The target is UDP-N-acetylenolpyruvoylglucosamine reductase from Oceanobacillus, in a sequence that may be one domain of it: MKISSDILTPRDGNLKRPSQTNNASFQNLVQTQSEQLKTQEFTQMVKQITEQGDKLSRYRSFRELVKFKRMVKGFLEKATSEGYLLEKKQSFGMQGSRQLSTVKIIDEKIAKLAEDLMDEEKKTIDILGLIGEIKGLLVNIYT
The starting binder is a nanobody, numbered sequentially from its first residue: QVQLQESGGGLVQAGGSLRLSCAASGNSSLFSVMGWYRQAPGKEREFVAAIKRSGITKYADSVKGRFTISRDNAKNTVYLQMNSLKPEDTAVYYCASGVWSYWGQGTQVTVSS

Structure prediction before any mutation:
């Protein structure tokens, strides 16, 4: 009589395999959703920066420039906290050097905006062009 | 890094004059546009004047004709000559550079009537 072989119940191991497979699929889904939410947040910040850039180009005031700069700096701070940029004190190696250059270039373009706002010969299209260059650099950080 | 130090504030009678100075030190690439802002108690900080390294200037309407901004590029120093002072000019005056990332400690200007 082979009744004792049924008592061994070696099937418990088999029941765990579908659960582990489901956990891996769930973790991949959660990872993908998290990445999509981060992308949406950065895209929304770029939209707000674009709207402020339009105000800056229209009003050509230092008040609007300071608001624009604060939004850009807020973007860069968030990109650092989310791991898209390295902090200055942690920037080493080739990747860190490239990201430091991007932030430095953005700062230089914001300083150029301040100069151009004082220059009556600079047209609205020149101001919008420089704003567009800054936006392109921001989009490149998270895409 | 940038350091900005204002001087020249004080108490003056209405109609009087003061000359403010702002000495800048540090990364000179951040001194291309320098300016003055002011803040009266309970009010928002407001723009007063700005000057480019080339000498081109910009003024708030409230100070045009009374205030003159100038700079000495060799000394990295910006000046604000304030003439025909009014009680409304009473404020803490701040020097700024680096697209307003760097600010001095401020200097008090008080205009008594």
């Amino acid at each position: 009589m082979k009744i004792s072989s049924d008592i061994l119940t070696p099937r418990d191991g088999n029941l765990k395999r579908p659960s582990q497979t489901n956990n891996a699929s769930f973790q991949n889904l959660v990872q993908t959703q998290s990445e999509q939410l981060k992308t949406q947040e950065f895209t929304q910040m770029v939209k707000q920066i674009t709207e402020q850039g339009d105000k800056l180009s229209r009003y050509r005031s230092f008040r609007e420039l300071v608001k624009f700069k604060r939004m850009v700096k807020g973007f860069l701070e968030k990109a650092t906290s989310e791991g898209y940029l390295l902090e200055k004190k942690q920037s080493f190696g080739m990747q860190g050097s490239r990201q430091l250059s991007t932030v430095k270039i953005i700062d230089e373009k914001i300083a150029k905006l301040a100069e151009d706002l004082m220059d009556e010969e600079k047209k609205t299209i020149d101001i919008l062009g420089l704003i567009g260059e800054i936006k392109g650099l921001l989009v490149n950080i998270y895409t | 890094q940038v350091q900005l130090q204002e001087s020249g504030g004080g108490l003056v009678q209405a109609g009087g004059s003061l000359r403010l100075s702002c000495a800048a030190s540090g990364n000179s690439s951040l001194f291309s546009v320098m300016g003055w802002y002011r803040q009266a108690p309970g009010k928002e900080r407001e723009f007063v004047a700005a000057i480019k390294r080339s000498g081109i200037t910009k003024y708030a309407d409230s100070v045009k004709g009374r205030f003159t901004i100038s700079r000495d590029n060799a000394k990295n120093t910006v000046y604000l000559q304030m003439n025909s002072l009014k009680p409304e000019d009473t404020a803490v005056y701040y020097c700024a550079s680096g697209v307003w990332s760097y600010w001095g400690q401020g200097t008090q200007v008080t205009v008594s009537s």
Every structure and every effect on binding described here was computed, not measured, and is best read as a presumably reasonable estimate from a structure prediction model.

The first candidate carried the mutation Ser28Ile in CDR1 and underperformed the starting design in silico. Ser28 had no steady contact with the target, and the model gave no dependable placement for Ile28. The contacts therefore do not explain the result, though exchanging a small polar side chain for a greasy one with no partner on the target offered no evident gain. The starting sequence remained the working design.

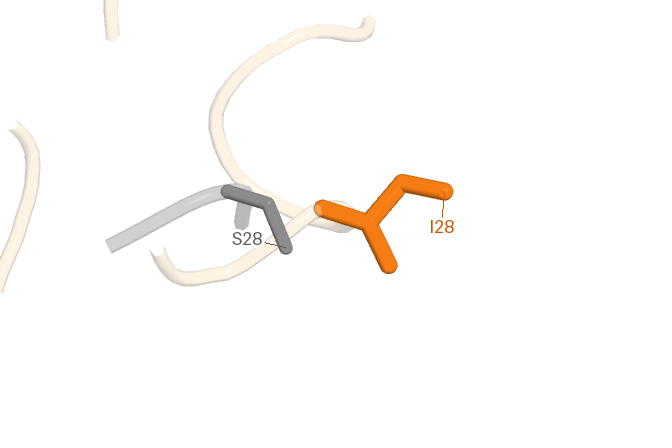
Ser28Ile in close-up, with the old side chain in gray and the new one in orange; target residues are colored blue in these views, but none is close enough to be drawn here. Only one of the repeated predictions is pictured each time, with dashes for its possible hydrogen bonds; a bond that most other predictions lack is treated as absent in the text.

The next candidate tested Thr57Ala in CDR2, and it came out ahead in the prediction. Residue 57 sat at the margin of the interface, making only slight contact with the target's Met118 before and after the change. Elsewhere, the side chain of the binder's Lys58 lost its hydrogen bond to the backbone of target Arg60, so the gain did not come from added bonds. A plausible reason is that Ala, lacking the hydroxyl of Thr, is better suited to a spot beside the apolar Met118. Ala57 was carried forward in the working design.

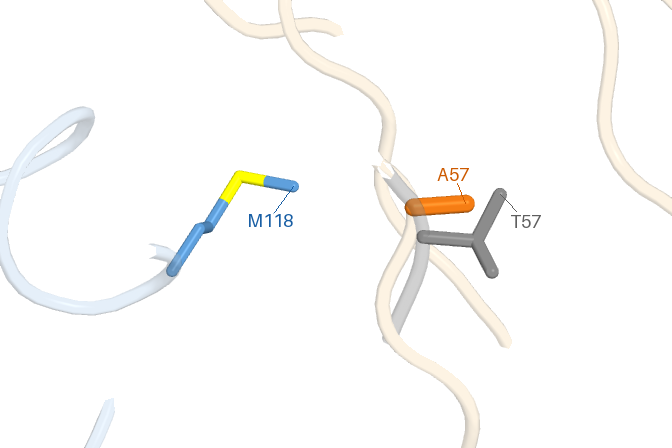
Thr57Ala in close-up, with target residue Met118.

Ala50Met, also in CDR2, was then made on that design, and it was predicted to diminish binding severely. Ala50 lay against Phe62 and Met118 of the target, a small side chain between two large ones. No reliable position was predicted for Met50. The likely problem is size, since a long, flexible side chain had to fit where only a methyl group had been. Ala50 was kept.

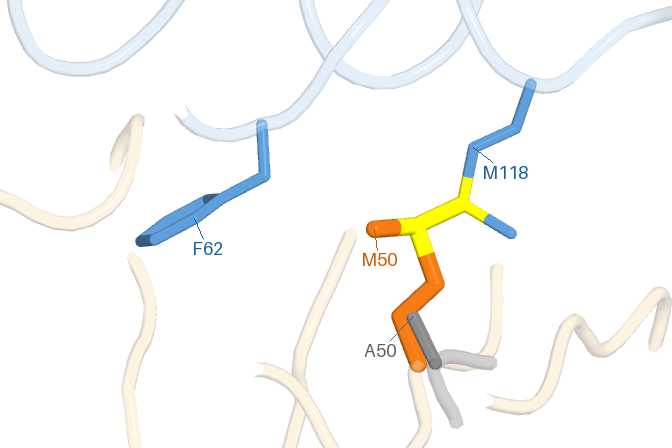
Ala50Met in close-up, with target residues Phe62 and Met118.

In CDR3, the mutation Ser101Asp was predicted to boost binding. Ser101 had formed a hydrogen bond with Lys69, a residue on one of the target's helices. Asp101 replaced that bond with a salt bridge to the same lysine. The inference is simple: a negative charge suits a positively charged partner better than a neutral hydroxyl does. The working design now held Ala57 and Asp101.

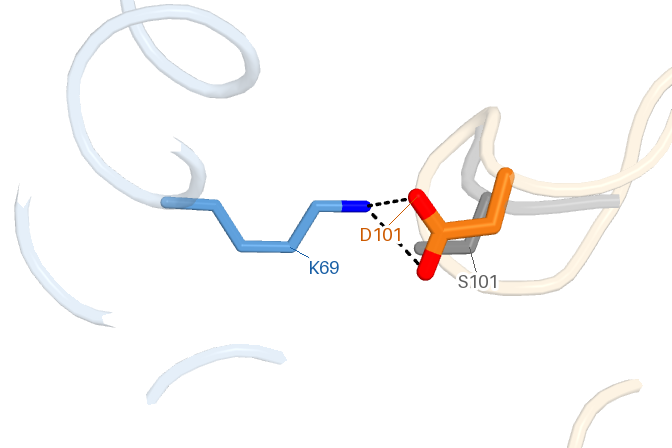
Ser101Asp in close-up, with target residue Lys69.

Val99Gly, two positions earlier in CDR3, fell far behind the working design in the prediction. The side chain of Val99 rested against Leu65, Lys69 and Ile110 of the target, while its backbone formed a hydrogen bond with Lys69. Gly99 could not be placed with confidence, so the fate of the backbone bond is unclear. What is certain is that glycine has no side chain to fill the apolar space that valine occupied, which probably accounts for much of the loss. Val99 stayed.

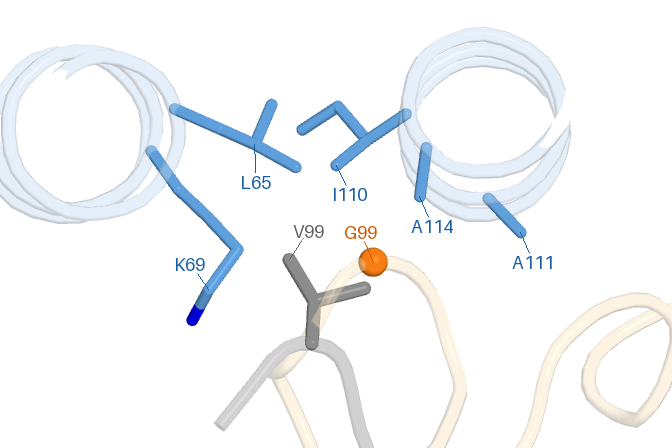
Val99Gly in close-up, with target residues Leu65, Lys69, Ile110, Ala111 and Ala114.

A double mutation, Ile56Ser/Val99Gly, followed on the same working design and also underperformed by a wide margin in silico. Ile56, in CDR2, had made only marginal contact with Met118, whereas Val99 had the more extensive contacts just described. Neither new residue received a trustworthy position. Val99Gly had already been strongly unfavorable alone, so it could account for the result by itself; what Ile56Ser contributed cannot be told. Neither mutation was retained.

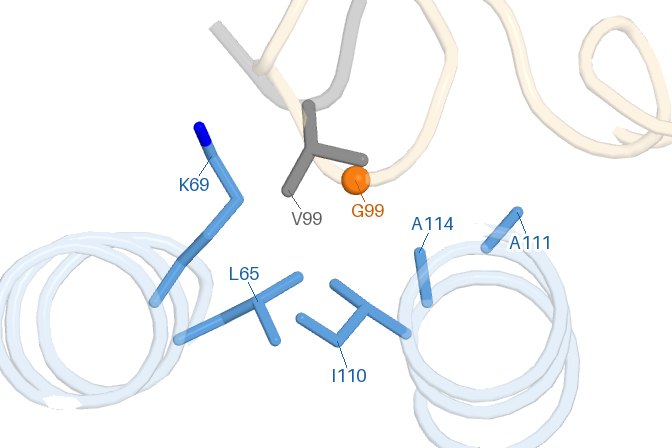
The Val99Gly part of the double mutant in close-up, with target residues Leu65, Lys69, Ile110, Ala111 and Ala114.

With Phe31Leu in CDR1, predicted binding was about unchanged. Neither Phe31 nor Leu31 made a steady contact with the target, which fits the flat outcome. There were small rearrangements nearby: Ser32 of the binder now lay against Glu115, and the Lys52 side chain exchanged its looser contact with Glu115 for a hydrogen bond to that residue's backbone. These shifts brought no predicted advantage, and Phe31 was left in place.

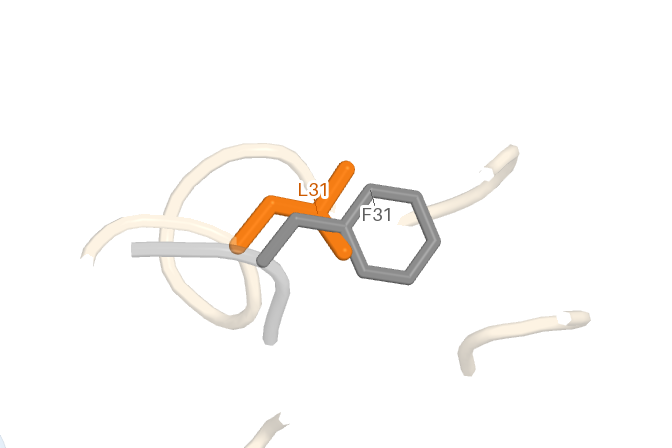
Phe31Leu in close-up, where no target residue is close enough to be drawn.

Another pair, Ala57Val/Val99Ala, joined a change in CDR2 to one in CDR3 and was predicted to diminish binding greatly. Ala57 had only grazed Met118, while Val99 had filled the space beside Leu65, Lys69 and Ile110. Both replacements lacked a dependable position in the model. Shortening Val99 to Ala would remove apolar surface from a well-used site, a likely contributor, but the larger Val57 might have done harm too, and the pair does not separate them. The working design was unchanged.

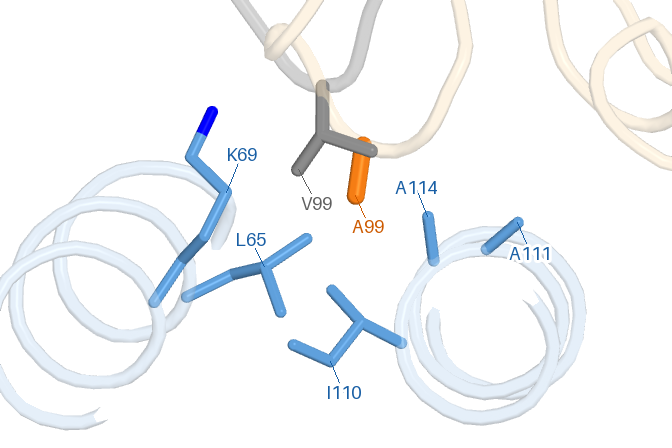
The Val99Ala part of the double mutant in close-up, with target residues Leu65, Lys69, Ile110, Ala111 and Ala114.

Lys52Ala, in CDR2, came out level with the working design in the prediction. Lys52 had lain along Glu115 and Met118; Ala52 kept only the contact with Met118. Around it, Ser32 traded its hydrogen bond with Glu115 for a looser contact, Val99 moved off Ile110, and Ile56 gained contacts with Met118 and Asp119. The losses and gains may have offset one another. Lys52 was therefore not essential to the prediction in this background, but it was kept, as the substitution brought no improvement.

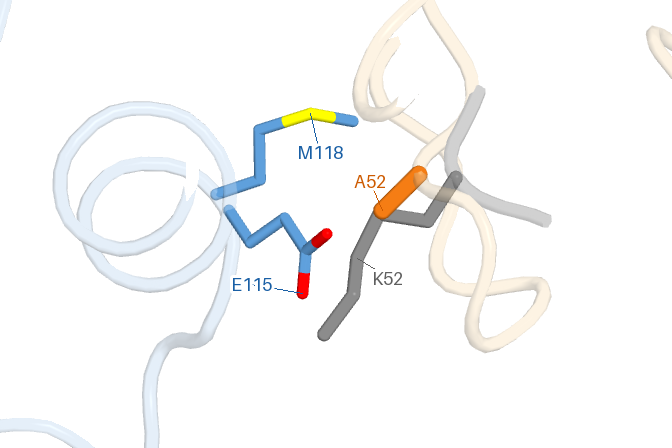
Lys52Ala in close-up, with target residues Glu115 and Met118.

The neighboring mutation Ile51Leu underperformed in silico. Both the old and the new side chain touched Met118 only lightly, and no other contact changed. Isoleucine and leucine are equally greasy and equal in size, differing only in where they branch, so shape may matter here, but the contacts themselves do not explain the drop. Ile51 was retained.

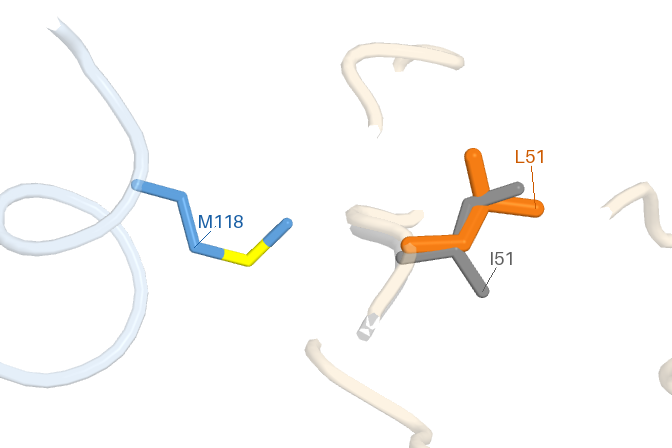
Ile51Leu in close-up, with target residue Met118.

Leu30Lys/Val33Pro placed two mutations in CDR1, and together they outperformed the working design in silico. Leu30 had no steady contact, while Lys30 came just within reach of the target's Asp107, an oppositely charged residue. Val33 had rested against Phe62, Ala114, Glu115 and Met118; Pro33 kept only Ala114 and Met118. Elsewhere, Lys52 gained a salt bridge with Asp119, and Val99 regained contacts with Ala111 and Ala114. Those new contacts may have helped, but the pair leaves open which mutation mattered. Both were carried forward, joining Ala57 and Asp101.

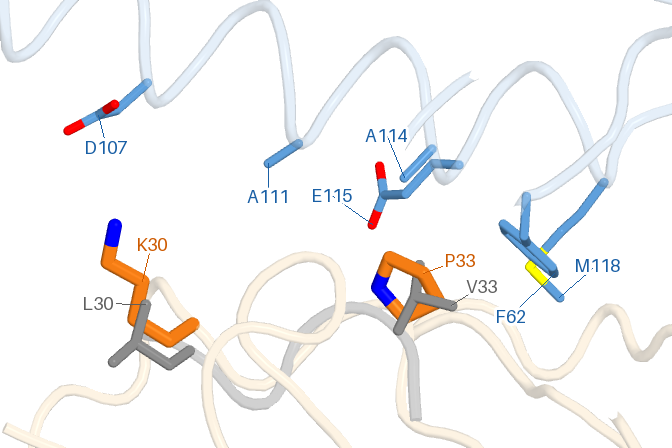
Leu30Lys/Val33Pro in close-up, with target residues Phe62, Asp107, Ala111, Ala114, Glu115 and Met118.

Pro33Leu was then tried with Lys30 still present, and it came out behind in the prediction. Leu33 held on to Ala114 and Met118 and even added Phe62. At the same time, Lys52 lost its salt bridge with Asp119, and Lys58 lost its hydrogen bond to the backbone of Arg60, which had been present again in the working design. More apolar contact at position 33 was thus no guarantee of a better prediction; the bulkier leucine may have disturbed its surroundings. Pro33 stayed.

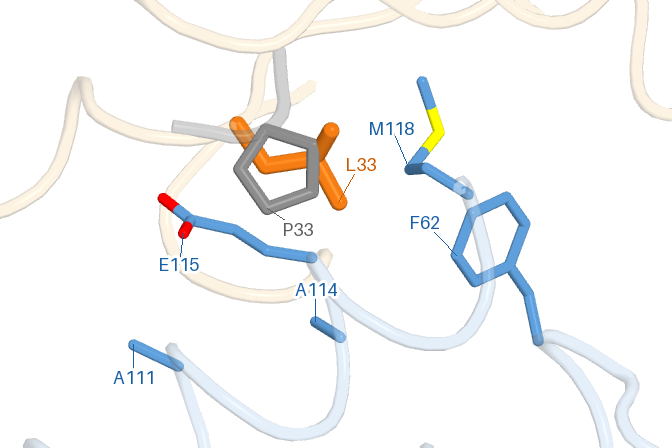
Pro33Leu in close-up, with target residues Phe62, Ala111, Ala114, Glu115 and Met118.

Ala57Pro returned to CDR2 and was predicted to leave binding essentially as it was. Pro57, like Ala57, made only slight contact with Met118. The candidate lost the same two interactions as the previous one, the Lys52 salt bridge with Asp119 and the Lys58 hydrogen bond to Arg60's backbone, yet showed no clear penalty. Their loss alone is therefore a weak explanation for the poorer showing of Leu33. Ala57 was kept.

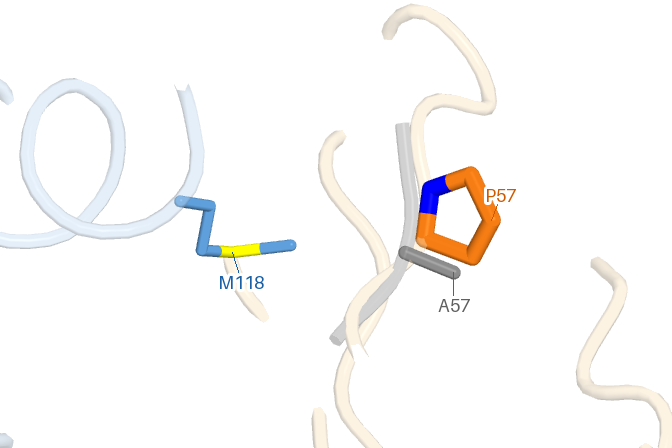
Ala57Pro in close-up, with target residue Met118.

Lys52Arg/Ala57Val combined two CDR2 mutations and fell far behind the working design in the prediction. Arg52 preserved the positive charge, the contacts with Glu115 and Met118, and the salt bridge with Asp119, and its side chain added a hydrogen bond to Glu115's backbone. Val57 still only brushed Met118. On contacts alone this candidate looked no poorer, so they do not explain the result, and the blame cannot be assigned to either mutation. Lys52 and Ala57 remained.

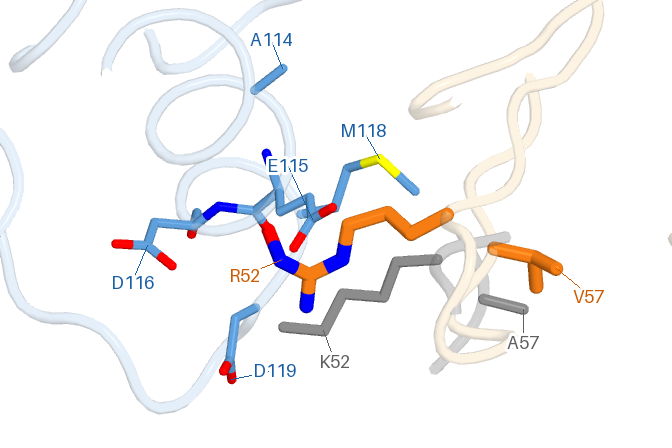
Lys52Arg/Ala57Val in close-up, with target residues Ala114, Glu115, Asp116, Met118 and Asp119.

Trp100Leu, in CDR3, was predicted to diminish binding sharply. Trp100 had spread over Phe62 and Val66 of the target, an aromatic ring and an apolar side chain. Leu100 had no clear position in the model. Leucine is also greasy, so the likely loss is the broad aromatic surface that tryptophan offered to Phe62. Trp100 was retained.

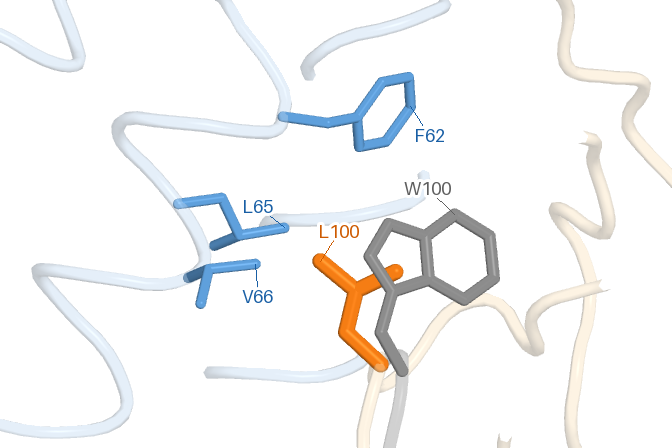
Trp100Leu in close-up, with target residues Phe62, Leu65 and Val66.

Pro33Ser, a further change at the CDR1 position, underperformed heavily in silico. Pro33 had lain against Ala114 and Met118, both apolar, and Ser33 could not be placed reliably. A polar hydroxyl is probably a poor match for those neighbors. The working design kept Pro33.

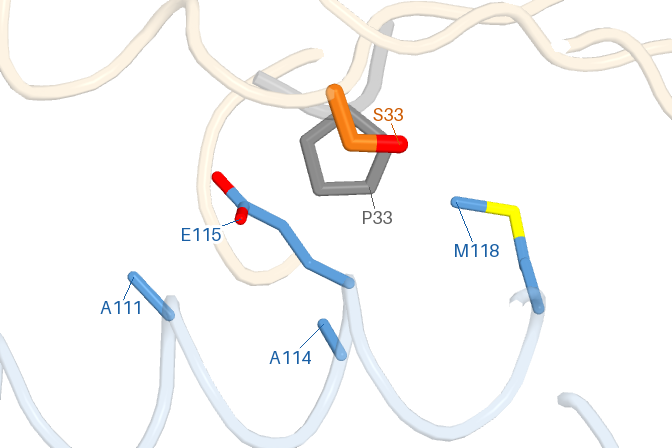
Pro33Ser in close-up, with target residues Ala111, Ala114, Glu115 and Met118.

Val99Phe put a large aromatic side chain into CDR3 and came out far behind in the prediction. In the working design, Val99 touched Leu65, Lys69, Ile110, Ala111 and Ala114, and its backbone was bonded to Lys69. Phe99 had no confident placement. Since phenylalanine is apolar too, excess bulk is the likelier fault. Val99 was kept.

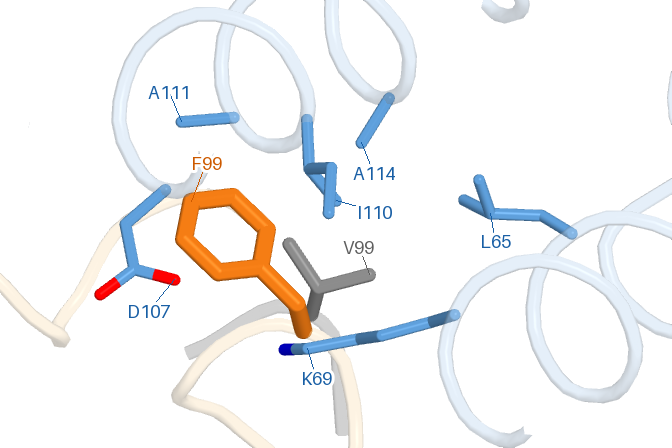
Val99Phe in close-up, with target residues Leu65, Lys69, Asp107, Ile110, Ala111 and Ala114.

The overall best was therefore the design carrying Leu30Lys, Val33Pro, Thr57Ala and Ser101Asp, which was predicted to bind far better than the starting nanobody: QVQLQESGGGLVQAGGSLRLSCAASGNSSKFSPMGWYRQAPGKEREFVAAIKRSGIAKYADSVKGRFTISRDNAKNTVYLQMNSLKPEDTAVYYCASGVWDYWGQGTQVTVSS

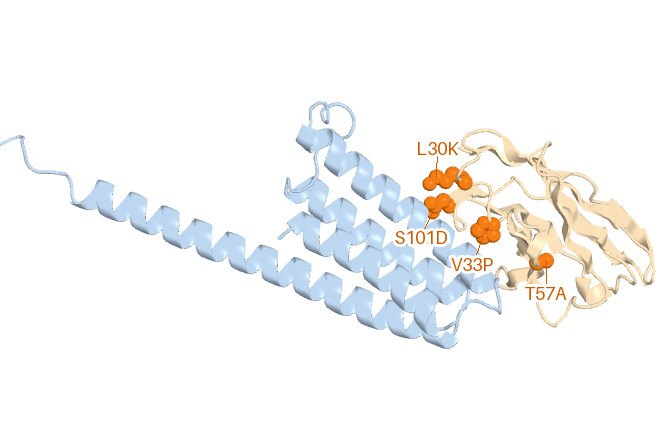
The whole final complex, with the target in pale blue, the binder in pale orange, and the side chains that differ from the start as orange spheres.

Taken together, the predictions favor a binder that fills the apolar surface of this target closely and meets its charges at the edge. CDR3 carried much of the interface. Position 99 favored valine: glycine and phenylalanine were each far worse, and alanine failed only in a pair. Position 100 favored tryptophan against Phe62 and Val66, and position 101 an acid facing Lys69. In CDR2, position 50 called for a small side chain, with methionine to be avoided. Position 57 favored alanine over threonine and tolerated proline, while valine there appeared only in failed pairs.

Position 33 favored compact, apolar proline over leucine and, more strongly, serine, although its advantage over valine was seen only together with Lys30. Lysine at position 52 could reach Glu115 and Asp119, but alanine matched it in an earlier background, so its value remains unsettled. Away from the main contacts, isoleucine was unfavorable at position 28 and leucine at position 51, while position 31 accepted leucine. Ser32, Phe47 and Lys58 also touched the target but were never varied, so their importance is untested.